The target was a blue (type 1) copper domain-containing protein from Natrialbaceae. Its site consisted mostly of loops, with a short stretch of helix alongside, and the binder was a helical miniprotein of 92 residues.

Target sequence: MAREYSVSRRTALKLTGAAASTALVAGCGGSGNGNGGNGGNGGNGEGPFEIDPDTDIELRSLASSWEGIAPDPISGVENPDLSLQEGESYTMIWAENDQGTHNLAIYDDSQSEVEGPTDQTDEEEPGLELDFEPSDETVEYVCVPHYNAGMAGNIELQ

Starting binder: DIERKLLIYRKLRDIVEKYKGGKFPEALKAFDELEKMLKDYPEAKSRDVLILLSRGYDLAYYAKRGEIDAFKKELEKLDKLINKFIERAESQ

Backbone model:
């Protein structure tokens, strides 16, 4: 068995201290993609896809992107952009996971989590859901750890 | 190009080794340098590289949040996977 190098207690304290210090990462997490669209440039030029209320939105996570499962117009589309009705009720379902560990959240235009995040998991069928009402505050659906890698899609109002 | 993939894998391995040695500032700097390099490499979009990069982002995420147990678990997984990919690439 290839022995992993155990992270010592002292190393863990340094990791915790470094992780608790957001100064190094503040430029990346807070302002580096503060233009909402850069981190949320997850759409591949396809869309926005109009989705009726009461139609659940199903997604599959890939290593660093989302893939639509349902409804049919978004099936197989990478990071589909969505056009939703303001004030209606939608359920977004993270149904399948192809690779990696993810979560699902909804960001506003300042990259604040206005819904979620779900639990973070690498299970093949997470089945985790977010209920939300589209508004000016629901701008992107994202995987929080992979947002800067482009794992996001836009939510637009109809 | 397998040689460019191998270069990426080896840089990721160096990053993991820095984390294992407790050299967190050096590891974070090395990851930033890797991101910049990847802008010039179409191989960064290949499935194998995306899998490894996704796990590298997980490490940085856990480190930033102080999630020590998740970090240790992910570090072990990434280390094993990188070594597997390097061995496979070098046998070609």
């Amino acid at each position: 068995m290839a022995r992993e190098y155990s992270v010592s207690r002292r190393t863990a304290l340094k990791l915790t201290g470094a992780a608790a210090s957001t100064a190094l990462v503040a430029g990346c997490g807070g302002s580096g993609n503060g233009n909402g669209g850069n981190g949320g440039n997850g759409g591949n030029g396809e869309g926005p896809f109009e989705i009726d209320p009461d139609t659940d939105i199903e997604l599959r996570s890939l290593a660093s992107s989302w893939e639509g499962i349902a409804p049919d117009p978004i099936s197989g589309v990478e990071n589909p952009d969505l056009s939703l009705q303001e004030g209606e009720s939608y359920t977004m379902i993270w149904a399948e996971n192809d690779q990696g560990t993810h979560n699902l959240a909804i960001y506003d235009d300042s990259q604040s989590e206005v819904e979620g995040p779900t639990d973070q998991t690498d299970e093949e069928e997470p089945g985790l859901e977010l209920d939300f009402e589209p508004s000016d505050e629901t701008v992107e659906y994202v995987c929080v750890p992979h947002y800067n890698a482009g794992m996001a899609g836009n939510i637009e109002l109809q | 190009d397998i040689e460019r993939k191998l270069l990426i894998y080896r840089k990721l391995r160096d990053i993991v080794e820095k984390y294992k040695g407790g050299k967190f500032p050096e590891a974070l700097k090395a990851f930033d340098e890797l991101e910049k390099m990847l802008k010039d490499y179409p191989e960064a979009k290949s499935r194998d590289v995306l899998i490894l990069l996704s796990r590298g982002y997980d490490l940085a995420y856990y480190a930033k949040r102080g999630e020590i147990d998740a970090f240790k678990k992910e570090l072990e997984k990434l280390d094993k996977l990188i070594n597997k990919f390097i061995e496979r690439a070098e046998s070609q």

At the start, the binder's third helix lay against the target's Ala63, Gln99, Gln120, Val144 to His146 and Ala149, while its other helices touched the target's N-terminal segment. Each round made replacements in the template, the best binder so far. All structures and outcomes were predicted by computer, and none was tested experimentally.

## Round 1: Lys20 and Tyr57

The binder received phenylalanine in place of Lys20, which rested on the target's Tyr5, and asparagine in place of Tyr57, which lay against the target's His146 and Ala149. Predicted target engagement fell below the template's. No reliable pose emerged. Asparagine may have been too small and polar to cover the ring's patch, though either replacement could have been responsible.

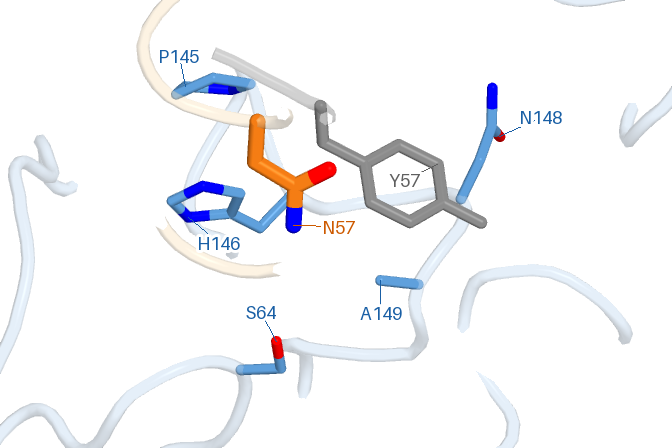
Asparagine (orange, the new side chain) in place of Tyr57 (gray, the old), overlaid on the earlier pose near the target's His146 and Ala149 (blue). These views use one predicted model apiece and draw its polar contacts as dashes; the description keeps to bonds found in a majority of the models.

## Round 2: Lys64 and Arg65

Isoleucine went in place of Lys64, which grazed the target's Ala19, and valine in place of Arg65, which had no lasting contact. The pair presumably made the binder far inferior to the template. Its position became uncertain, perhaps because these branched, hydrophobic residues suited a helix surface poorly.

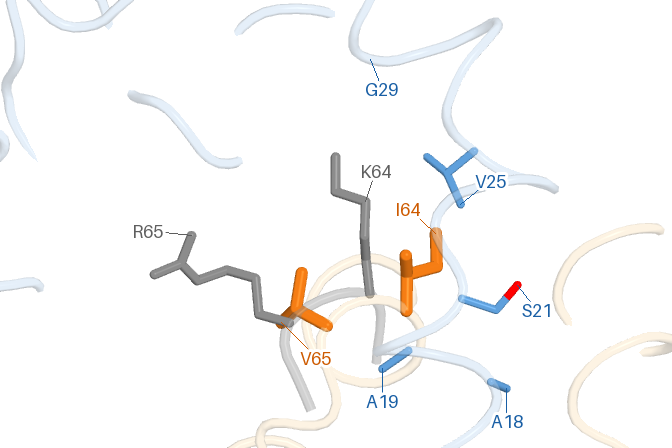
Isoleucine and valine in place of Lys64 and Arg65, overlaid on the earlier pose near the target's Ala18 and Ala19.

## Round 3: Leu28 and Ile68

This round put aspartate in place of Leu28, which had no stable target contact, and methionine in place of Ile68, which leaned on the target's Ala12. The modelled interface became weaker, with no dependable pose. A charge replacing leucine may have disturbed the binder's own packing.

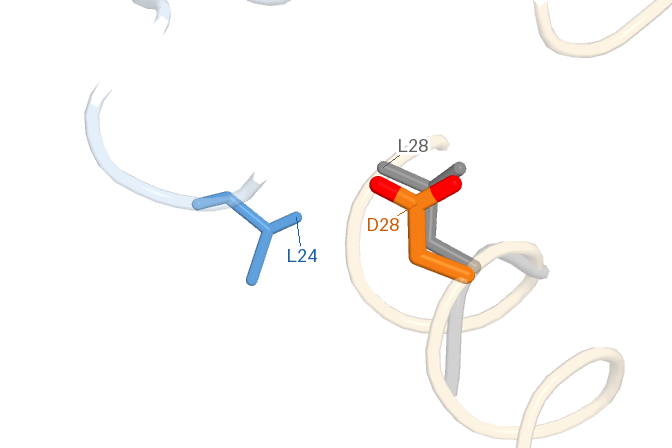
Aspartate in place of Leu28, overlaid on the earlier pose near the target's Leu24.

## Round 4: Leu50

Lysine went in place of Leu50, which only brushed the target's Ala63 and Ser64. The variant was a better predicted binder and became the template. The pose changed, yet lysine brushed the same residues, so its contacts did not explain the gain. A charged side chain may have suited this edge of the interface.

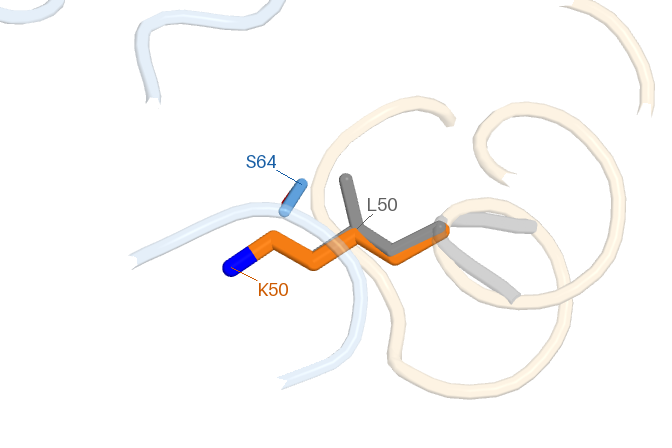
Lysine in place of Leu50 near the target's Ser64, with the old binder overlaid on the new pose.

## Round 5: Lys29 and Tyr61

Tyrosine went in place of Lys29, which had no regular target contact, and glutamate in place of Tyr61, which sat against the target's Gln120, Val144 and Pro145. The computed effect on binding was a large reduction. No trustworthy pose remained, plausibly because a carboxylate made a poor partner for valine and proline.

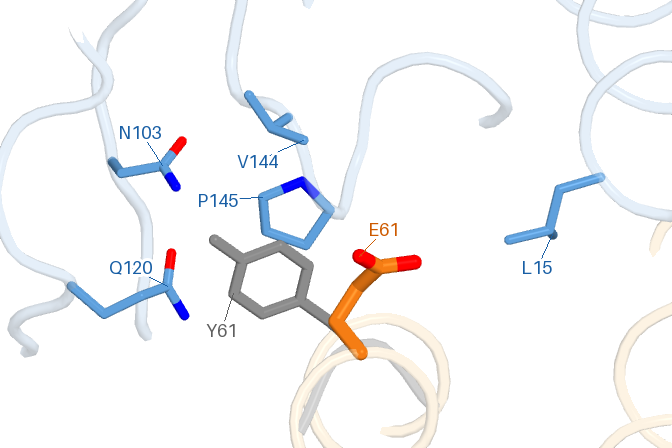
Glutamate in place of Tyr61, overlaid on the earlier pose near the target's Gln120, Val144 and Pro145.

## Round 6: Lys29 and Lys45

The binder took aspartate in place of Lys29 and tyrosine in place of Lys45, a loop residue. Neither lysine touched the target consistently. The pair was expected to lower affinity. The binder could not be placed reliably, and no lost contact at these positions explained why.

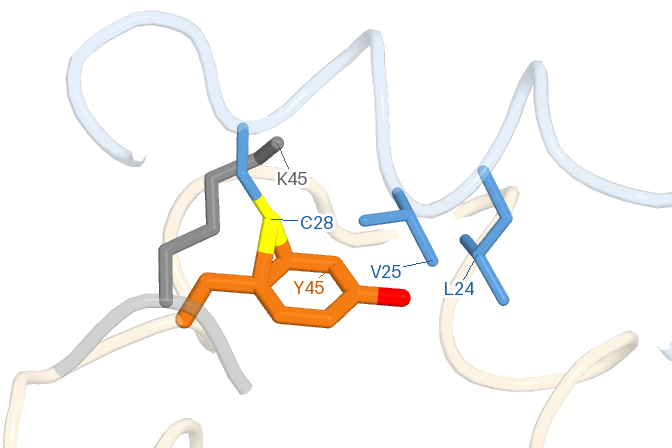
Tyrosine in place of Lys45, near the target's Leu24, Val25 and Cys28.

## Round 7: Lys11 and Arg55

Glutamate went in place of Lys11, which had no stable contact, and tyrosine in place of Arg55, which grazed the target's Thr101. Predicted engagement improved, and both were carried forward. In a shifted pose, Tyr55 hydrogen-bonded to the target's Gln99 and the binder's Glu74 to the target's Thr101, while Glu11 remained uninvolved. These bonds probably helped, although neither replacement was tested alone.

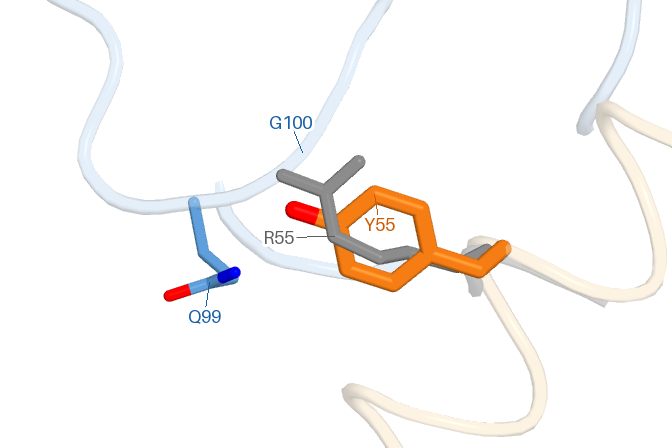
Tyrosine in place of Arg55 near the target's Gln99 and Gly100, with the old binder overlaid on the new pose.

## Round 8: Glu11 and Lys45

Next came asparagine in place of Glu11 and phenylalanine in place of Lys45, both without steady target contacts. In the model, these made the binder inferior to the template. The pose changed, but neither new residue engaged the target, leaving the loss unexplained.

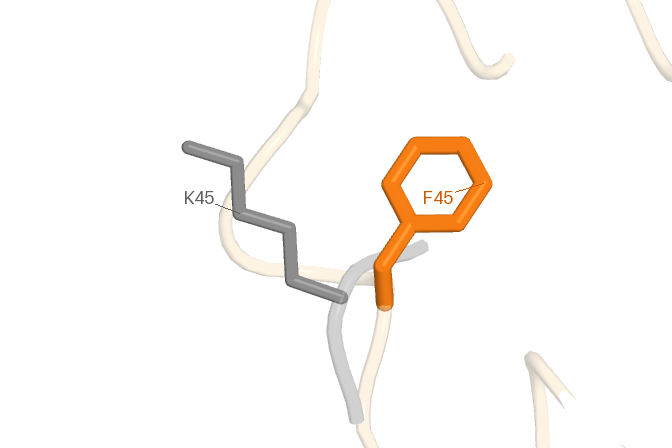
Phenylalanine in place of Lys45, with the old binder overlaid on the new pose and no target residue close enough to draw.

## Round 9: Tyr57 and Tyr62

Phenylalanine went in place of Tyr57, which lay on the target's His146 and Ala149, and tryptophan in place of Tyr62, which touched and hydrogen-bonded to the target's Gln120. The predicted interface became weaker. Phe57 kept only Ala149, and Trp62 touched Gln120 without the bond. The shifted binder added packing from Arg47 to the target's Gln99 and from Glu74 to the target's Thr101, apparently too little to compensate.

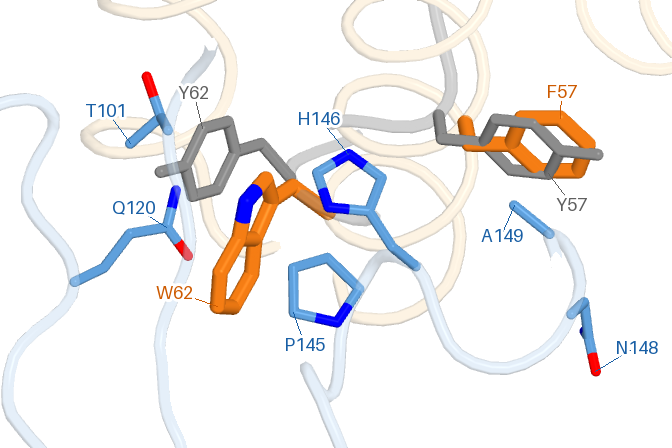
Phenylalanine and tryptophan in place of Tyr57 and Tyr62, near the target's Gln120, His146 and Ala149.

## Round 10: Ile8 and Tyr62

Alanine went in place of both Ile8, which had no lasting target contact, and Tyr62, the partner of the target's Gln120. The variant was predicted to bind about as well as the template, which was retained. Neither alanine engaged the target, but the pose shifted: the binder's Tyr55 met the target's Gly100, Asp58 hydrogen-bonded to the target's Thr101 backbone, and Tyr61 reached Gln120. Tyr62 thus seemed dispensable, perhaps because its neighbors compensated.

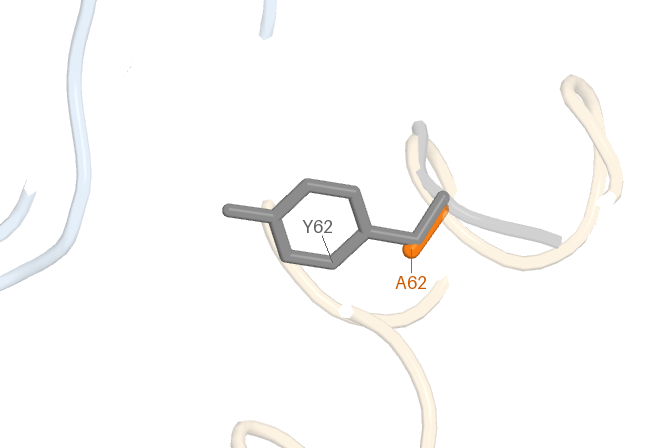
Alanine in place of Tyr62, with the old binder overlaid on the new pose and no target residue close enough to draw.

## Round 11: Ser46

Glutamate went in place of Ser46, a loop residue without stable target contact. The computed effect on binding was neutral, and the template stayed. Although the pose shifted, glutamate found no partner either, which probably explained the tolerance.

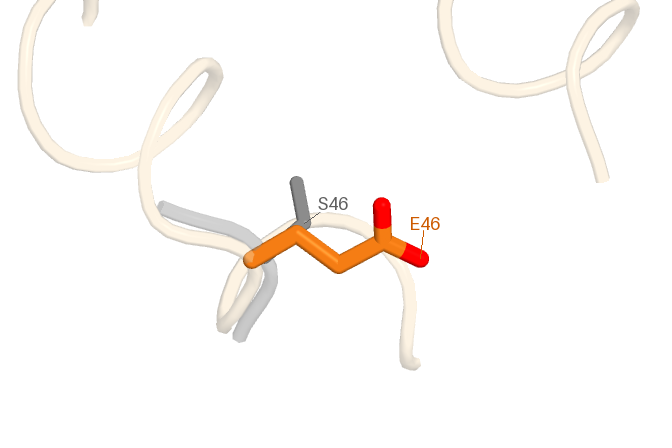
Glutamate in place of Ser46, with the old binder overlaid on the new pose and no target residue close enough to draw.

## Round 12: Lys50 and Tyr57

This round put glutamine in place of Lys50, which skimmed the target's Ala63 and Ser64, and methionine in place of Tyr57, which covered the target's His146 and Ala149. The pair was expected to lower affinity. Both kept those partners in a shifted pose, so the loss may have reflected the missing charge or a flexible chain fitting less well than a ring.

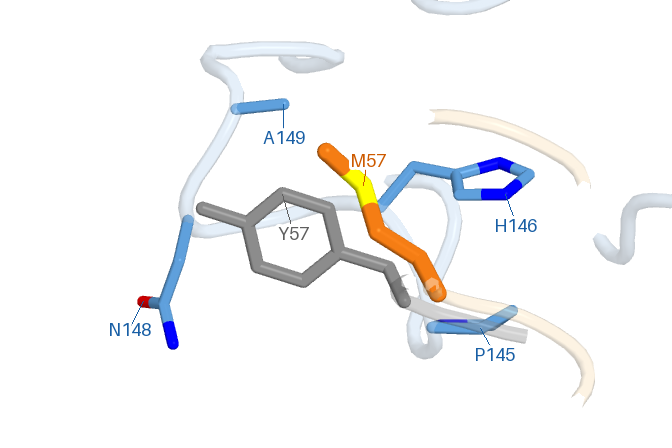
Methionine in place of Tyr57, near the target's His146, Asn148 and Ala149.

## Round 13: Leu34 and Tyr61

Phenylalanine went in place of Leu34, which had no regular target contact, and leucine in place of Tyr61, which rested on the target's Val144 and Pro145. Predicted engagement dropped sharply, and no reliable pose was found. Hydrophobicity alone may have been insufficient at position 61, though Phe34 could also have strained the fold.

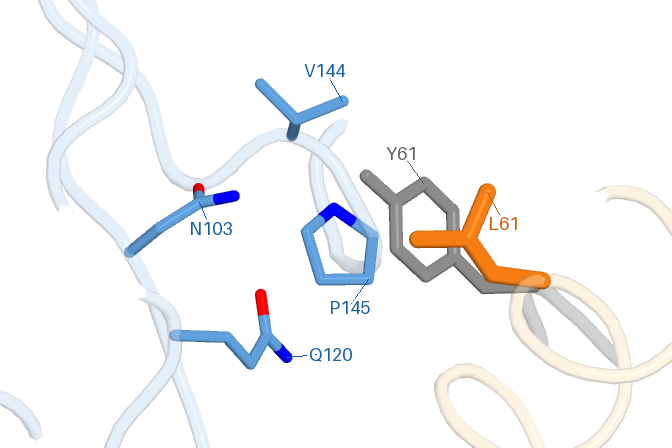
Leucine in place of Tyr61, overlaid on the earlier pose near the target's Val144 and Pro145.

## Round 14: Tyr61

The only replacement was glutamate in place of Tyr61, the ring against the target's Val144 and Pro145. It presumably made the binder far inferior to the template. The pose was again uncertain, this time through position 61 alone. Together with the leucine variant, this suggested that the patch favored a broad aromatic face, as proline often does.

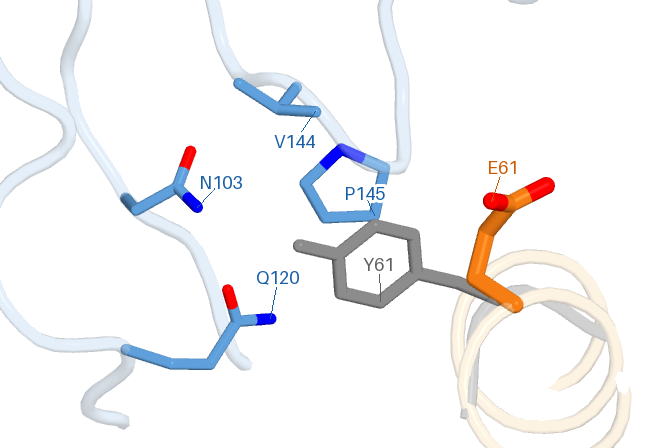
Glutamate in place of Tyr61, overlaid on the earlier pose beside the target's Asn103, Val144 and Pro145.

## Round 15: Ser54

Asparagine went in place of Ser54, which nestled against the target's Ala63, hydrogen-bonded to its backbone, and bonded to the target's His146 through both side chain and backbone. The modelled interface became much weaker, with no dependable pose. Asparagine can also form hydrogen bonds, but was probably too large for this space.

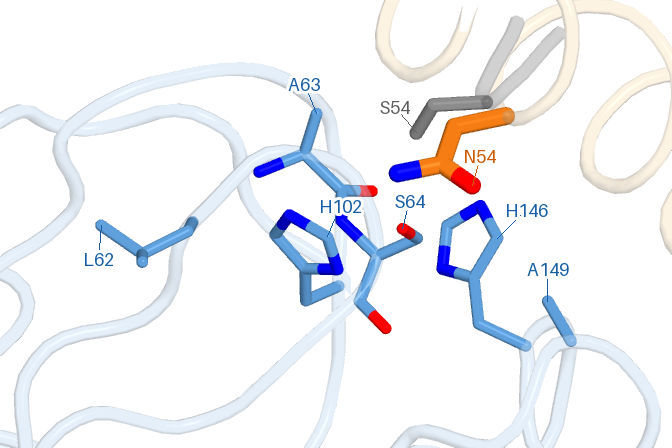
Asparagine in place of Ser54, overlaid on the earlier pose near the target's Ala63, His102 and His146.

## Round 16: Glu11 and Glu74

Arginine went in place of Glu11, which had no steady contact, and glutamine in place of Glu74, which hydrogen-bonded to the target's Thr101. The variant was a far worse predicted binder. In a different pose, Gln74 only grazed Thr101 and Arg11 found no partner. The neutral amide was probably a poorer acceptor than the carboxylate, though the charge reversal at position 11 may have contributed.

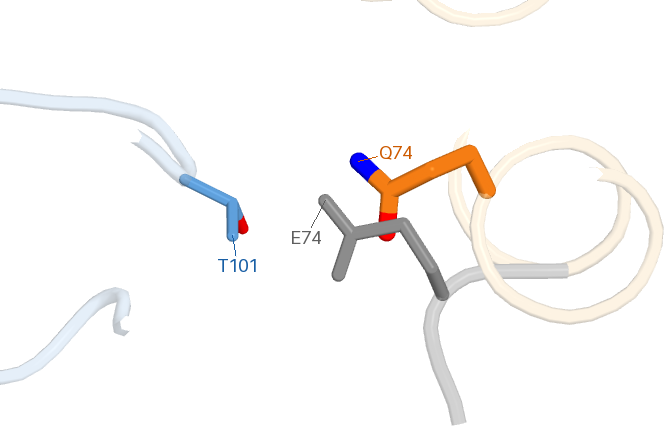
Glutamine in place of Glu74, near the target's Thr101.

## Round 17: Leu6 and Asp58

The binder received phenylalanine in place of Leu6, which had no stable target contact, and threonine in place of Asp58, by then hydrogen-bonded to the target's Gln120. The computed effect on binding was an improvement, and the variant became the template. Thr58 sat against the target's Thr101 and hydrogen-bonded to its backbone and to the target's His146. The shifted pose also brought Tyr55 onto the target's Gly100, while Phe6 remained uninvolved. Threonine's hydroxyl and methyl plausibly let it bridge two loops, although its effect was not isolated.

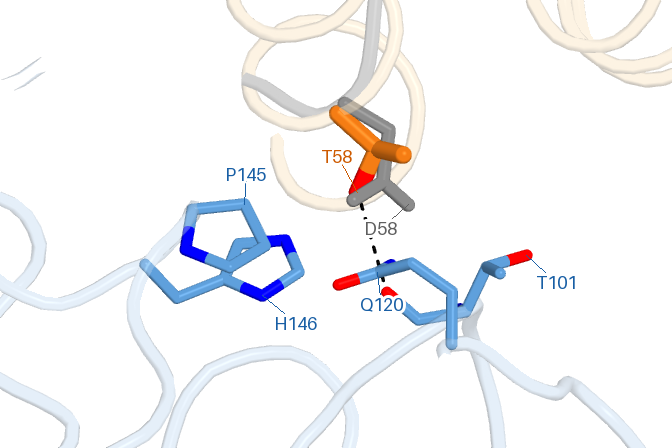
Threonine in place of Asp58 near the target's Thr101, Gln120 and His146, with the old binder overlaid on the new pose.

## Round 18: Tyr9 and Ile82

Alanine went in place of Tyr9 and leucine in place of Ile82, neither of which touched the target consistently. The pair was expected to raise affinity and was kept. Neither new residue engaged the target, but the pose shifted and Tyr55 regained its hydrogen bond to the target's Gln99. Both new residues favor helices, so the benefit may have come through the binder's fold.

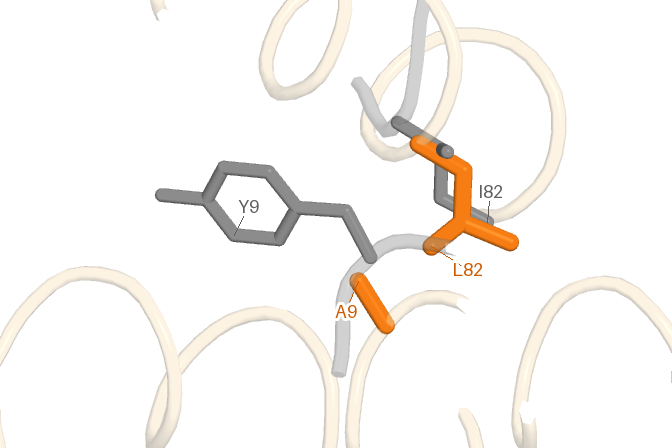
Alanine and leucine in place of Tyr9 and Ile82, with no target residue close enough to draw.

## The resulting design

That variant was the best overall, predicted to bind far better than the starting design and with a confidently modelled interface. It carried the replacements Phe6, Ala9, Glu11, Lys50, Tyr55, Thr58 and Leu82.

Final binder: DIERKFLIARELRDIVEKYKGGKFPEALKAFDELEKMLKDYPEAKSRDVKILLSYGYTLAYYAKRGEIDAFKKELEKLDKLLNKFIERAESQ

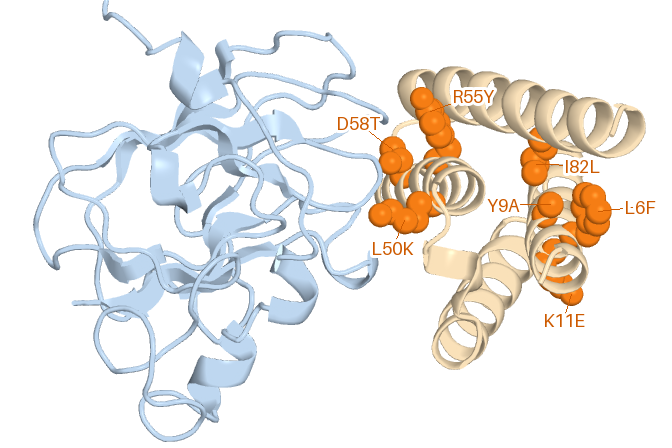
The final complex, with the target pale blue, the binder pale orange and the side chains that differed from the start as orange spheres.

The predictions favored an interface carried by the binder's third helix. Its clearest needs were a small hydroxyl at position 54, between the target's Ala63 and His146, and an aromatic ring at 61, against the target's Val144 and Pro145. With less certainty, because replacements came in pairs, they favored tyrosine at 57 over the target's His146, Asn148 and Ala149, tyrosine at 55 by the target's Gln99 and Gly100, and threonine at 58 linking the target's Thr101 and His146.

Around this center, the models favored lysine at 50 and a carboxylate at 74, on the fourth helix, facing the target's Thr101. The binder's Ile51 packed against the target's Gln99 and its Lys77 formed a salt bridge with the target's Asp122, but neither was varied. Position 62 appeared able to do without its ring.

The predictions argued against enlarging Ser54, putting a carboxylate or an aliphatic chain at 61, replacing Tyr57 and neutralizing Glu74. They also counseled care away from the interface, where replacements that never touched the target could still move computed binding either way.